# A nanobody against a DUF11 domain-containing protein from Thiothrix

## The starting design

The starting design was a nanobody (VHH) of 124 residues, modelled against the strands and adjoining loops of a DUF11 domain-containing protein from Thiothrix. The target sequence may represent a single domain of that protein.

Target sequence: MLKTSYACLGLCFISYQALAQPQVELNLTQLLDPDCQGNLLVEATHIEPGQCIRYQVSVTNKGTSVAQTVVLKLPIPTHTVLQPGLASQSLTPVRGSQPNQQLQTQLDRLEAHESLSLHYTVQVM

Starting nanobody: QVQLQESGGGLVQAGGSLRLSCATSTHIFDLFAVAWFRQAPGKEREFVAVLILYDGSTDYANSVKNRFTISRDNAKNTVYLQMNSLKPEDTAVYYCAATSRIRDGRDPADYTNWGQGTQVTVSS

A model of the two together, with the target as the first chain:
Amino acid sequence: MLKTSYACLGLCFISYQALAQPQVELNLTQLLDPDCQGNLLVEATHIEPGQCIRYQVSVTNKGTSVAQTVVLKLPIPTHTVLQPGLASQSLTPVRGSQPNQQLQTQLDRLEAHESLSLHYTVQVM
Amino acid sequence: QVQLQESGGGLVQAGGSLRLSCATSTHIFDLFAVAWFRQAPGKEREFVAVLILYDGSTDYANSVKNRFTISRDNAKNTVYLQMNSLKPEDTAVYYCAATSRIRDGRDPADYTNWGQGTQVTVSS
């Protein structure tokens, strides 16, 4: 029988019953999009002004329970211009505070062990 | 909405090689994963290989490991399956599948978009 009974000294690992909880992780990587068309994505270490950066975002729930109402905020770097036609449709700019340089989306549910990806592209100025 | 089109199937002698292609109607980085499944007559569709697009990681069924390689060409929006050292038991219709979300990349139920399949026949 698991220690879920907590009969072992009444040590409350009630926080351990809370271990059945979501654990959302983000991984962000970047690719060069040299003509800003989304068709020639390559790995690169040097990006010139006028070229684009494609950001790939992996979202994974490594937890054991569903994550609900997951709000993701993704940065738009300074000195870049968002390319809205080259972004996941669920990402919307966050208007208001400066720098006005975030994209946001909300995931209603991300099931345990579920992964998905988002992307967006910026042009370097 | 993503459309997938397989090509490259055919007849080959045992020990030979084929490369299958899966062209996508969208940029492949708009997808989370692309996988190959196969179905032999009278059998259930079985997992062959998967490519996780954001990090390039791959996984293979034990029966094809070290003989098959999944890869991609981002400029052509195409995923490949290189099949070497083919055996008669590799004979099947091969399907390309794609999804923007997965839980178990080996489970066909994770995949929301499927191609029509391409026949691979390996003669003894």

All structures and binding outcomes described here were computed rather than measured. Residues are numbered sequentially along each chain, not by an antibody scheme, and every swap was made in the binder.

In CDR1, His27 lay against target Leu41, while Phe29 rested on target Leu31, Leu41 and Gln56. Asp30 formed a salt bridge with target Arg54, and Phe32 covered the target strand from Ser115 to Ser117. Tyr54 of CDR2 met target Asn27 and Ser58. In CDR3, Arg101 paired with target Glu114, Ile102 hydrogen-bonded to target Ser115 through the main chain, and Arg103 lay against target Glu111 and Glu114. This nanobody served as the first working design, the best so far against which each mutant was compared.

## CDR1 and CDR3 along the target's strands

The first mutant carried glutamine in place of His27, tryptophan in place of Asp30 and tyrosine in place of Arg103. It scored below the starting design and could not be placed reliably on the target. It had shed both the charge that paired with target Arg54 and the one facing target Glu111 and Glu114, although no single swap could be blamed.

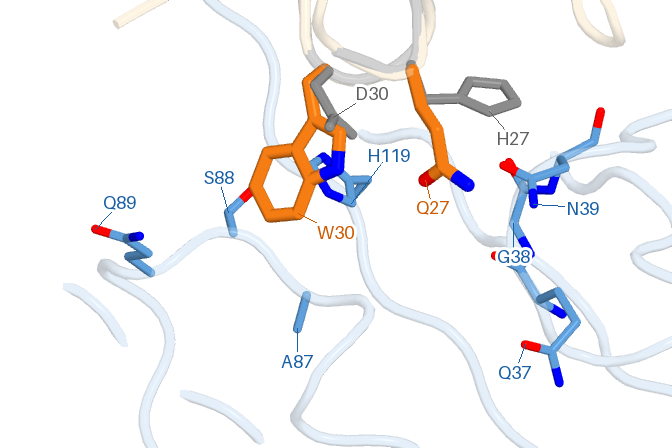
Trp30 and Gln27 overlaid on the earlier pose near target Asn39 and His119, with old side chains gray, new ones orange and target residues blue. The close-ups each come from a single predicted structure, whose polar contacts are dashed; the text goes by what most predictions agree on, which may be fewer bonds.

With asparagine in place of Asp30 and proline in place of Phe32, the next mutant scored about level with the starting design, which was retained. The neutral amide exchanged the salt bridge to target Arg54 for a hydrogen bond. Proline reached only Ser117 of the target strand that phenylalanine had covered. Either both swaps were tolerated or their effects cancelled.

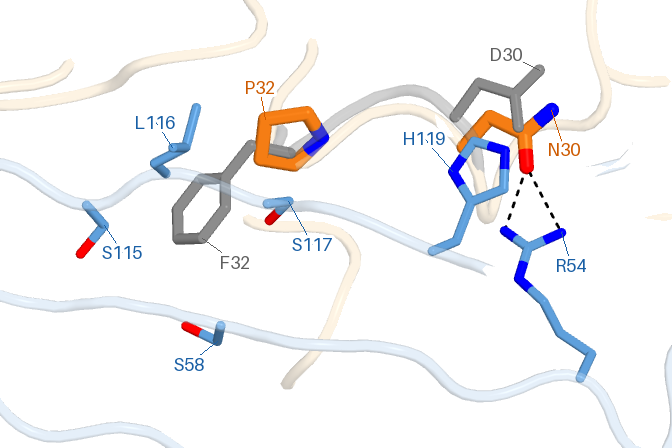
Pro32 and Asn30 with target Arg54, Ser117 and His119.

Leucine in place of Phe29, asparagine in place of Asp30 and alanine in place of Ser100 together scored far above the starting design. Leu29 gave up the ring's contacts, but its backbone now hydrogen-bonded to target Arg54 as well as Gln56. Asn30 bonded to target Arg54 and His119. Where Ser100 had only grazed the target, Ala100 made a main-chain hydrogen bond with its Ser117. Smaller side chains may have let the loops settle closer to the strands, and all three swaps entered the working design.

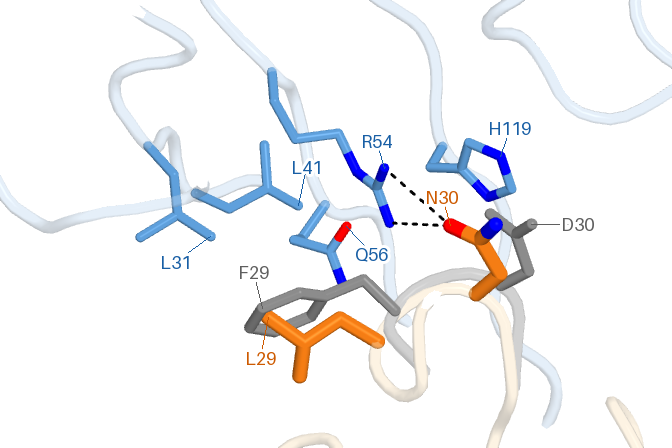
Leu29 and Asn30 with target Leu31, Leu41, Arg54, Gln56 and His119.

Asparagine in place of Ile102, on its own, scored far below the new working design and left no dependable pose. Ile102 had bonded to target Ser115 through its backbone, which asparagine could in principle also do. The branched isoleucine may therefore have helped hold CDR3 in the extended shape that this bond required.

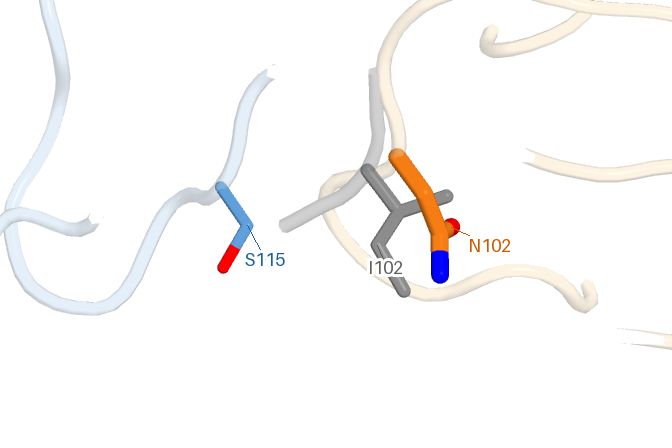
Asn102 beside target Ser115.

A mutant with tyrosine in place of Asn30 fell far below the working design, and its position on the target was uncertain. The short amide had bridged target Arg54 and His119. Tyrosine carries its polar group at the end of a large ring, probably too far out to do the same.

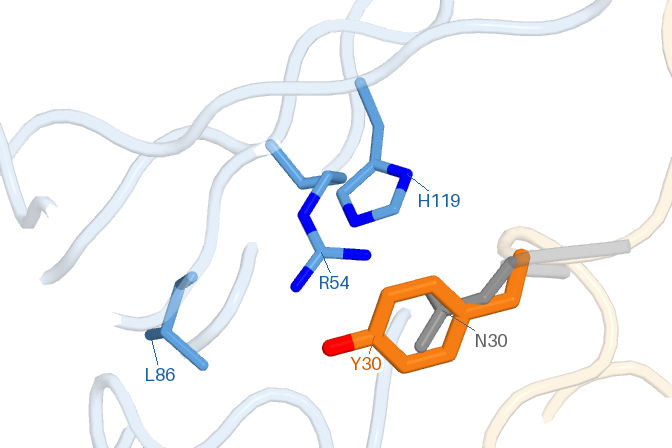
Tyr30 with target Arg54, Leu86 and His119.

## The surface from target Arg54 to Glu114

Tryptophan in place of Tyr54, isoleucine in place of Arg101 and asparagine in place of Ile102 gave a score far below the working design, with no trustworthy pose. Tyr54 had hydrogen-bonded to target Asn27, while Arg101 had engaged target Glu114 and the backbone of Arg109. Since Asn102 alone had already been very costly, the result said little about the other two swaps.

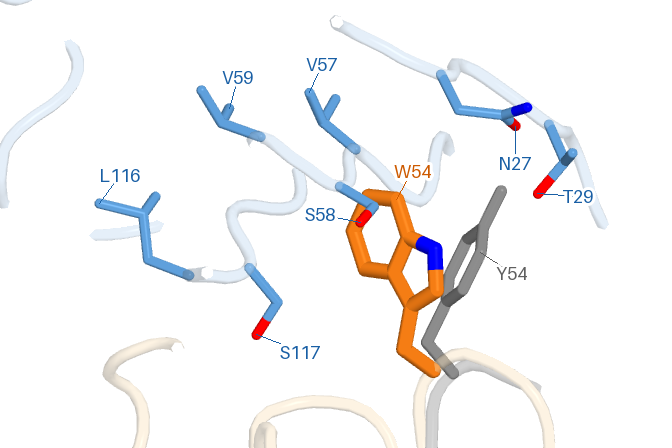
Trp54 overlaid on the earlier pose near target Asn27 and Ser58.

Tryptophan in place of Leu29 scored far below the working design. The backbone bonds to target Arg54 and Gln56 survived, and the indole added contact with target Leu31, Leu41 and Gln56, much as Phe29 once had. These contacts did not explain the loss, but they showed that covering more hydrophobic surface here did not ensure stronger predicted binding.

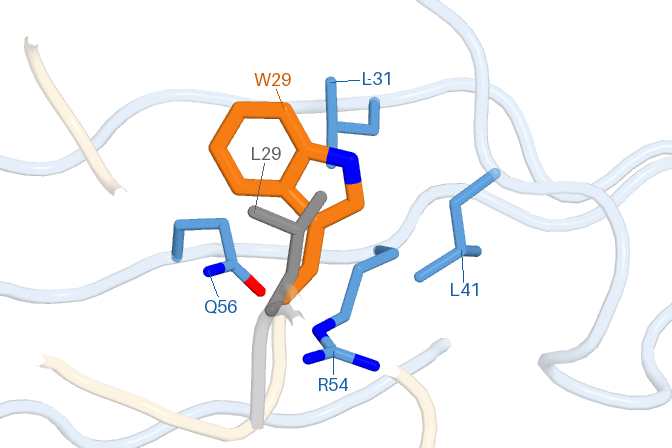
Trp29 with target Leu31, Leu41, Arg54 and Gln56.

When phenylalanine stood in place of Asn30, the score dropped far below the working design and no reliable placement emerged. Its ring could not reproduce the amide's hydrogen bonds to target Arg54 and His119. Together with the tyrosine result, this suggested a polar site ill suited to aromatic bulk.

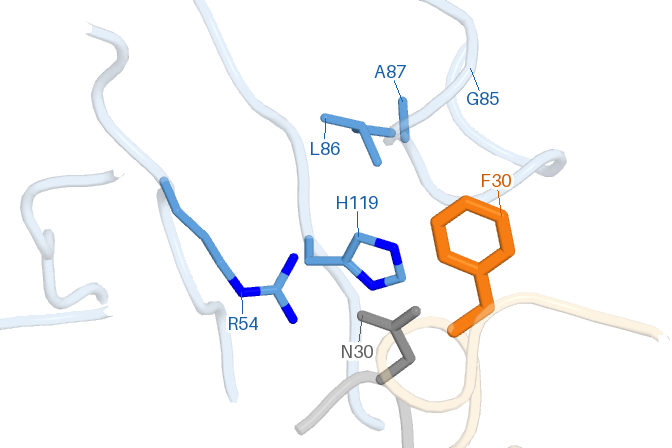
Phe30 with target Arg54, Leu86 and His119.

Aspartate in place of Asn30 and serine in place of Ala100, both reversions, scored below the working design. Asp30 bonded to target His119 but no longer to Arg54, despite their opposite charges, and Ser100 lost the main-chain bond to target Ser117. Tyr54 gained contact with target Gln56, but Leu29 lost its bond to that residue and His27 left target Asn39 and Leu41. Leu29 alone thus did not account for the whole earlier gain.

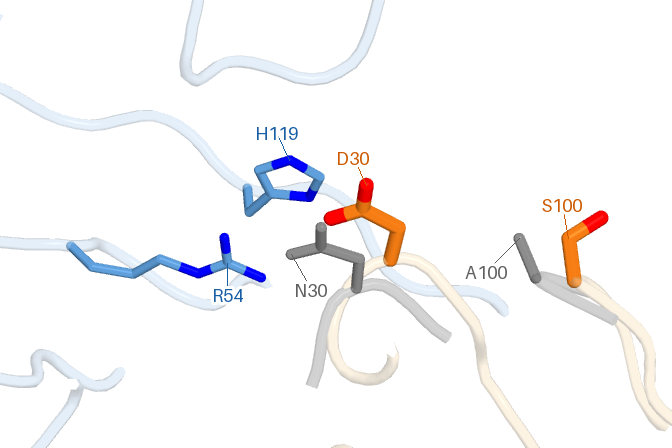
Asp30 and Ser100, with target Arg54 and His119 drawn.

## The CDR1 contact surface

A mutant with lysine in place of Leu29 and glutamate in place of both Phe32 and Arg101 scored far below the working design. Its pose was unresolved, but each charge was plausibly unfavorable. Lys29 would lie near target Arg54, Glu32 removed the ring covering target Leu116, and Glu101 turned the salt bridge with target Glu114 into a likely repulsion.

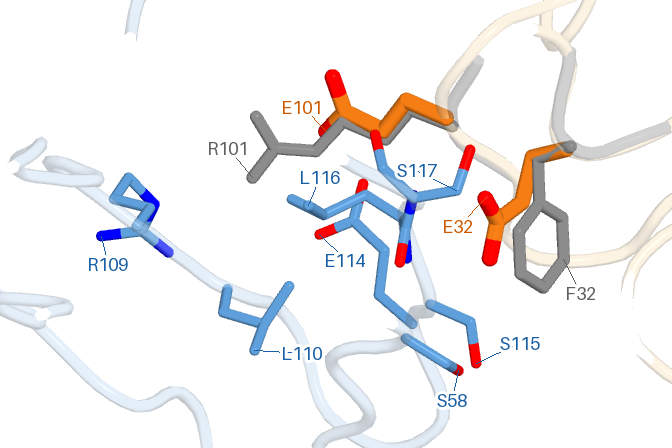
Glu101 and Glu32 overlaid on the earlier pose near target Arg109, Glu114 and Leu116.

Tryptophan in place of His27, histidine in place of Leu29 and tyrosine in place of Phe32 scored below the working design. Tyr32 kept the contacts of phenylalanine, but the rest of the loop shifted. Trp27 met target Arg54 and Leu86 instead of Asn39 and Leu41, while His29 bonded to target Arg54 and, through its backbone, His119. Asn30 lost its bond to target Arg54, and Ala100 its bond to target Ser117. The new contacts apparently did not compensate.

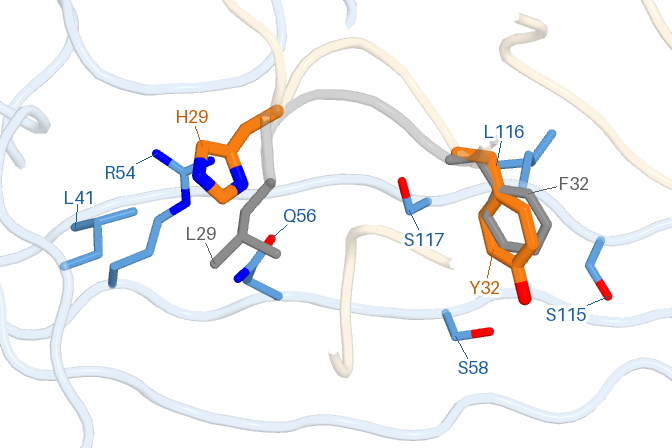
Tyr32 and His29 with target Arg54, Gln56 and Ser115 to Ser117.

Phenylalanine in place of the binder's Leu31, with isoleucine in place of Phe32, scored above the working design, and both were carried forward. Position 31 still only brushed target Ser117, and Ile32 covered the same target stretch, Ser115 to Ser117, as the ring had. An aromatic residue was evidently unnecessary at position 32, though the unchanged contacts left the gain unexplained.

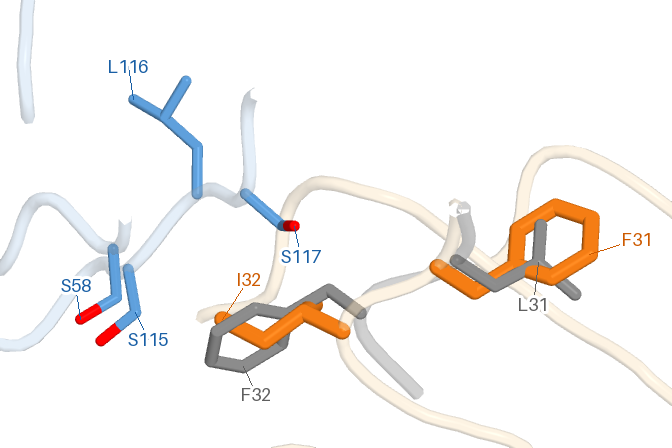
Ile32 and Phe31 with target Ser58 and Ser115 to Ser117.

Leucine in place of Phe31 and serine in place of Ile102 brought the score below this updated working design. Leu31 remained marginal to the interface, Ser102 preserved the main-chain bond to target Ser115, and Tyr54 gained contact with target Ser58. As with asparagine, a polar residue at position 102 may have supported the loop less well, but the reversion at 31 could also have contributed.

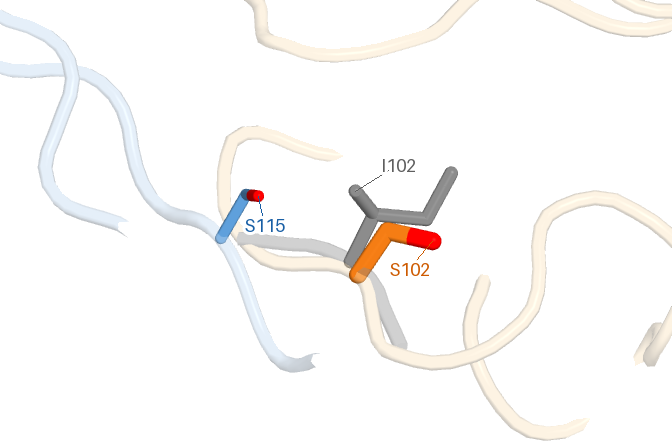
Ser102 beside target Ser115.

With leucine in place of both Asn30 and Phe31, and glutamate in place of Tyr54, the mutant scored far below the working design and had no credible pose. The binder's Phe31 and Tyr54 had made only glancing contact. The likelier cause was Leu30, which resembles asparagine in size but has no side-chain group to bond with target Arg54 or His119, although it was not tested alone.

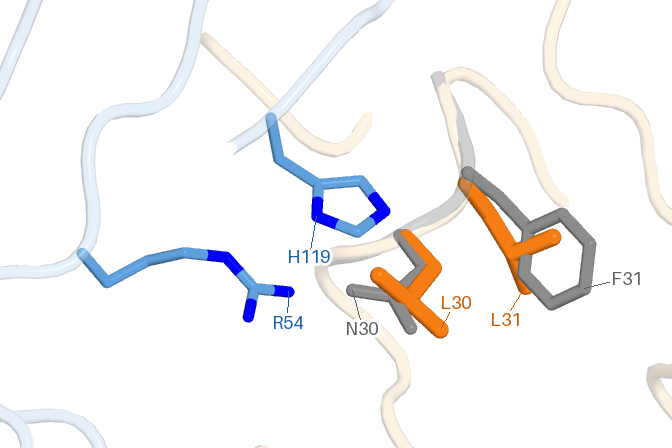
Leu30 and Leu31 with target Arg54 and His119.

Another mutant combined phenylalanine in place of Leu29, leucine in place of Asn30 and tyrosine in place of Ile32. It scored far below the working design, and its placement was doubtful. The amide facing target Arg54 and His119 was again missing, and rings had returned to two positions where aliphatic residues had accompanied gains. These effects could not be separated.

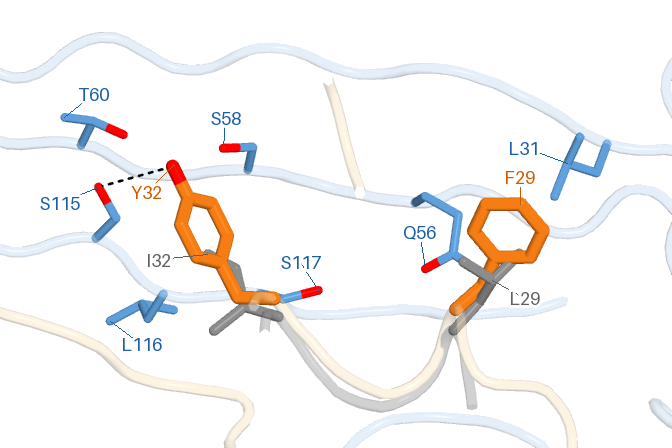
Tyr32 and Phe29 with target Leu31, Gln56 and Ser115 to Ser117.

Arginine in place of Asn30 scored far below the working design. The long side chain lay against target Leu41, lost the amide's hydrogen bonds and brought a positive charge close to target Arg54. Among the surrounding rearrangements, Leu29 lost its backbone bond to that arginine and Ile32 moved off target Leu116 while gaining Ser58. Repulsion and excess length probably both disturbed the loop.

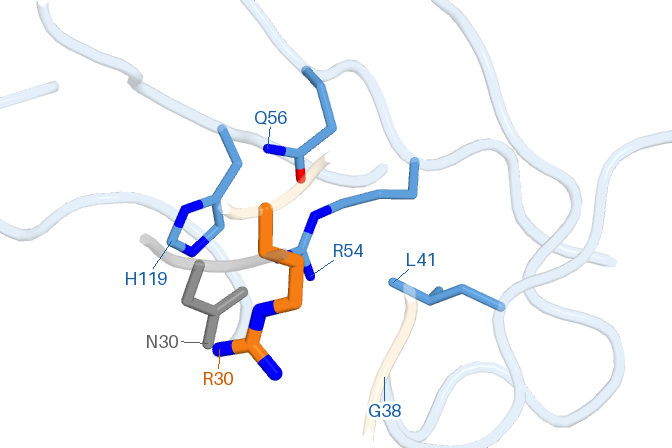
Arg30 with target Leu41, Arg54, Gln56 and His119.

## The backbone of the binding loops

Proline in place of Phe31, glycine in place of Ala100 and glutamate in place of Ile102 scored far below the working design, without a well-defined pose. Ala100 and Ile102 had supplied the main-chain bonds to target Ser117 and Ser115. Glycine may have loosened this segment, glutamate added negative charge near target Glu114, and proline may have distorted CDR1, but none was examined separately.

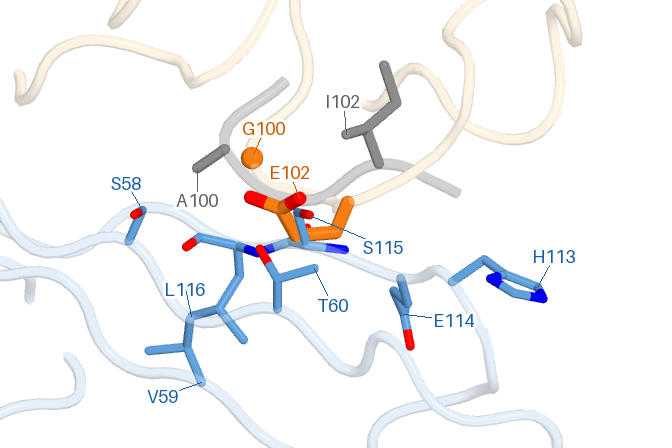
Glu102 and Gly100 overlaid on the earlier pose near target Glu114, Ser115 and Leu116.

Proline in place of Gly105 scored above the working design and was kept. Neither residue made lasting contact with the target, and the only addition was Tyr54 settling against target Ser58. Proline restricts the backbone far more than glycine, so it may have steadied CDR3 in its bound shape.

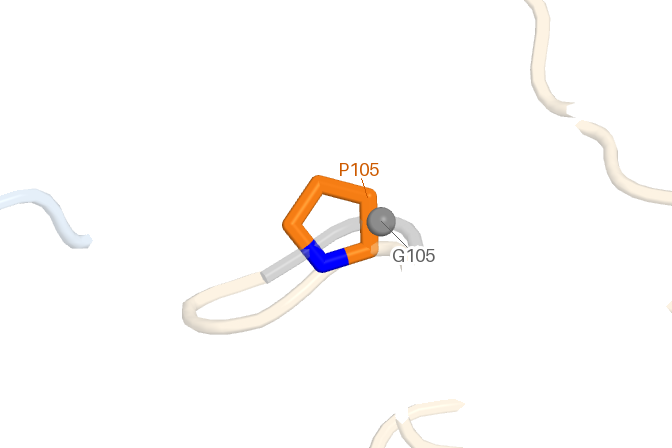
Pro105, with no target residue near enough to be drawn.

## What the target asks of a binder

The Pro105 mutant was the best design overall. It differed from the start by Leu29, Asn30, Phe31, Ile32, Ala100 and Pro105 and scored far above it, although its predicted interface was only moderately confident.

Final nanobody: QVQLQESGGGLVQAGGSLRLSCATSTHILNFIAVAWFRQAPGKEREFVAVLILYDGSTDYANSVKNRFTISRDNAKNTVYLQMNSLKPEDTAVYYCAATARIRDPRDPADYTNWGQGTQVTVSS

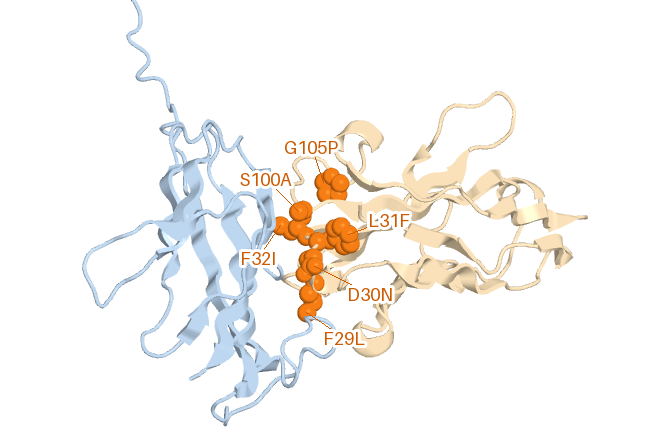
The whole final complex, with the target pale blue, the binder pale orange and the side chains that differ from the start as orange spheres.

The predictions favored a binder that hydrogen-bonded closely to the target's strands. In CDR1, this meant leucine at 29, with its backbone bonded to target Arg54 and Gln56, and a short, neutral amide at 30 beside target Arg54 and His119. Hydrophobic isoleucine at 32, introduced with Phe31, covered target Ser115 to Ser117. His27 and the CDR2 residue Tyr54 flanked these contacts, at target Leu41 and Ser58 respectively.

In CDR3, the predictions favored small alanine at 100 and branched isoleucine at 102, making main-chain bonds to target Ser117 and Ser115, with proline at 105 behind the interface. Arg101 and Arg103 supplied positive charge beside target Glu114 and Glu111, though neither was varied alone. The clearest choices to avoid were tryptophan at 29, aromatic rings or arginine at 30, and asparagine at 102, each of which alone sharply weakened predicted binding.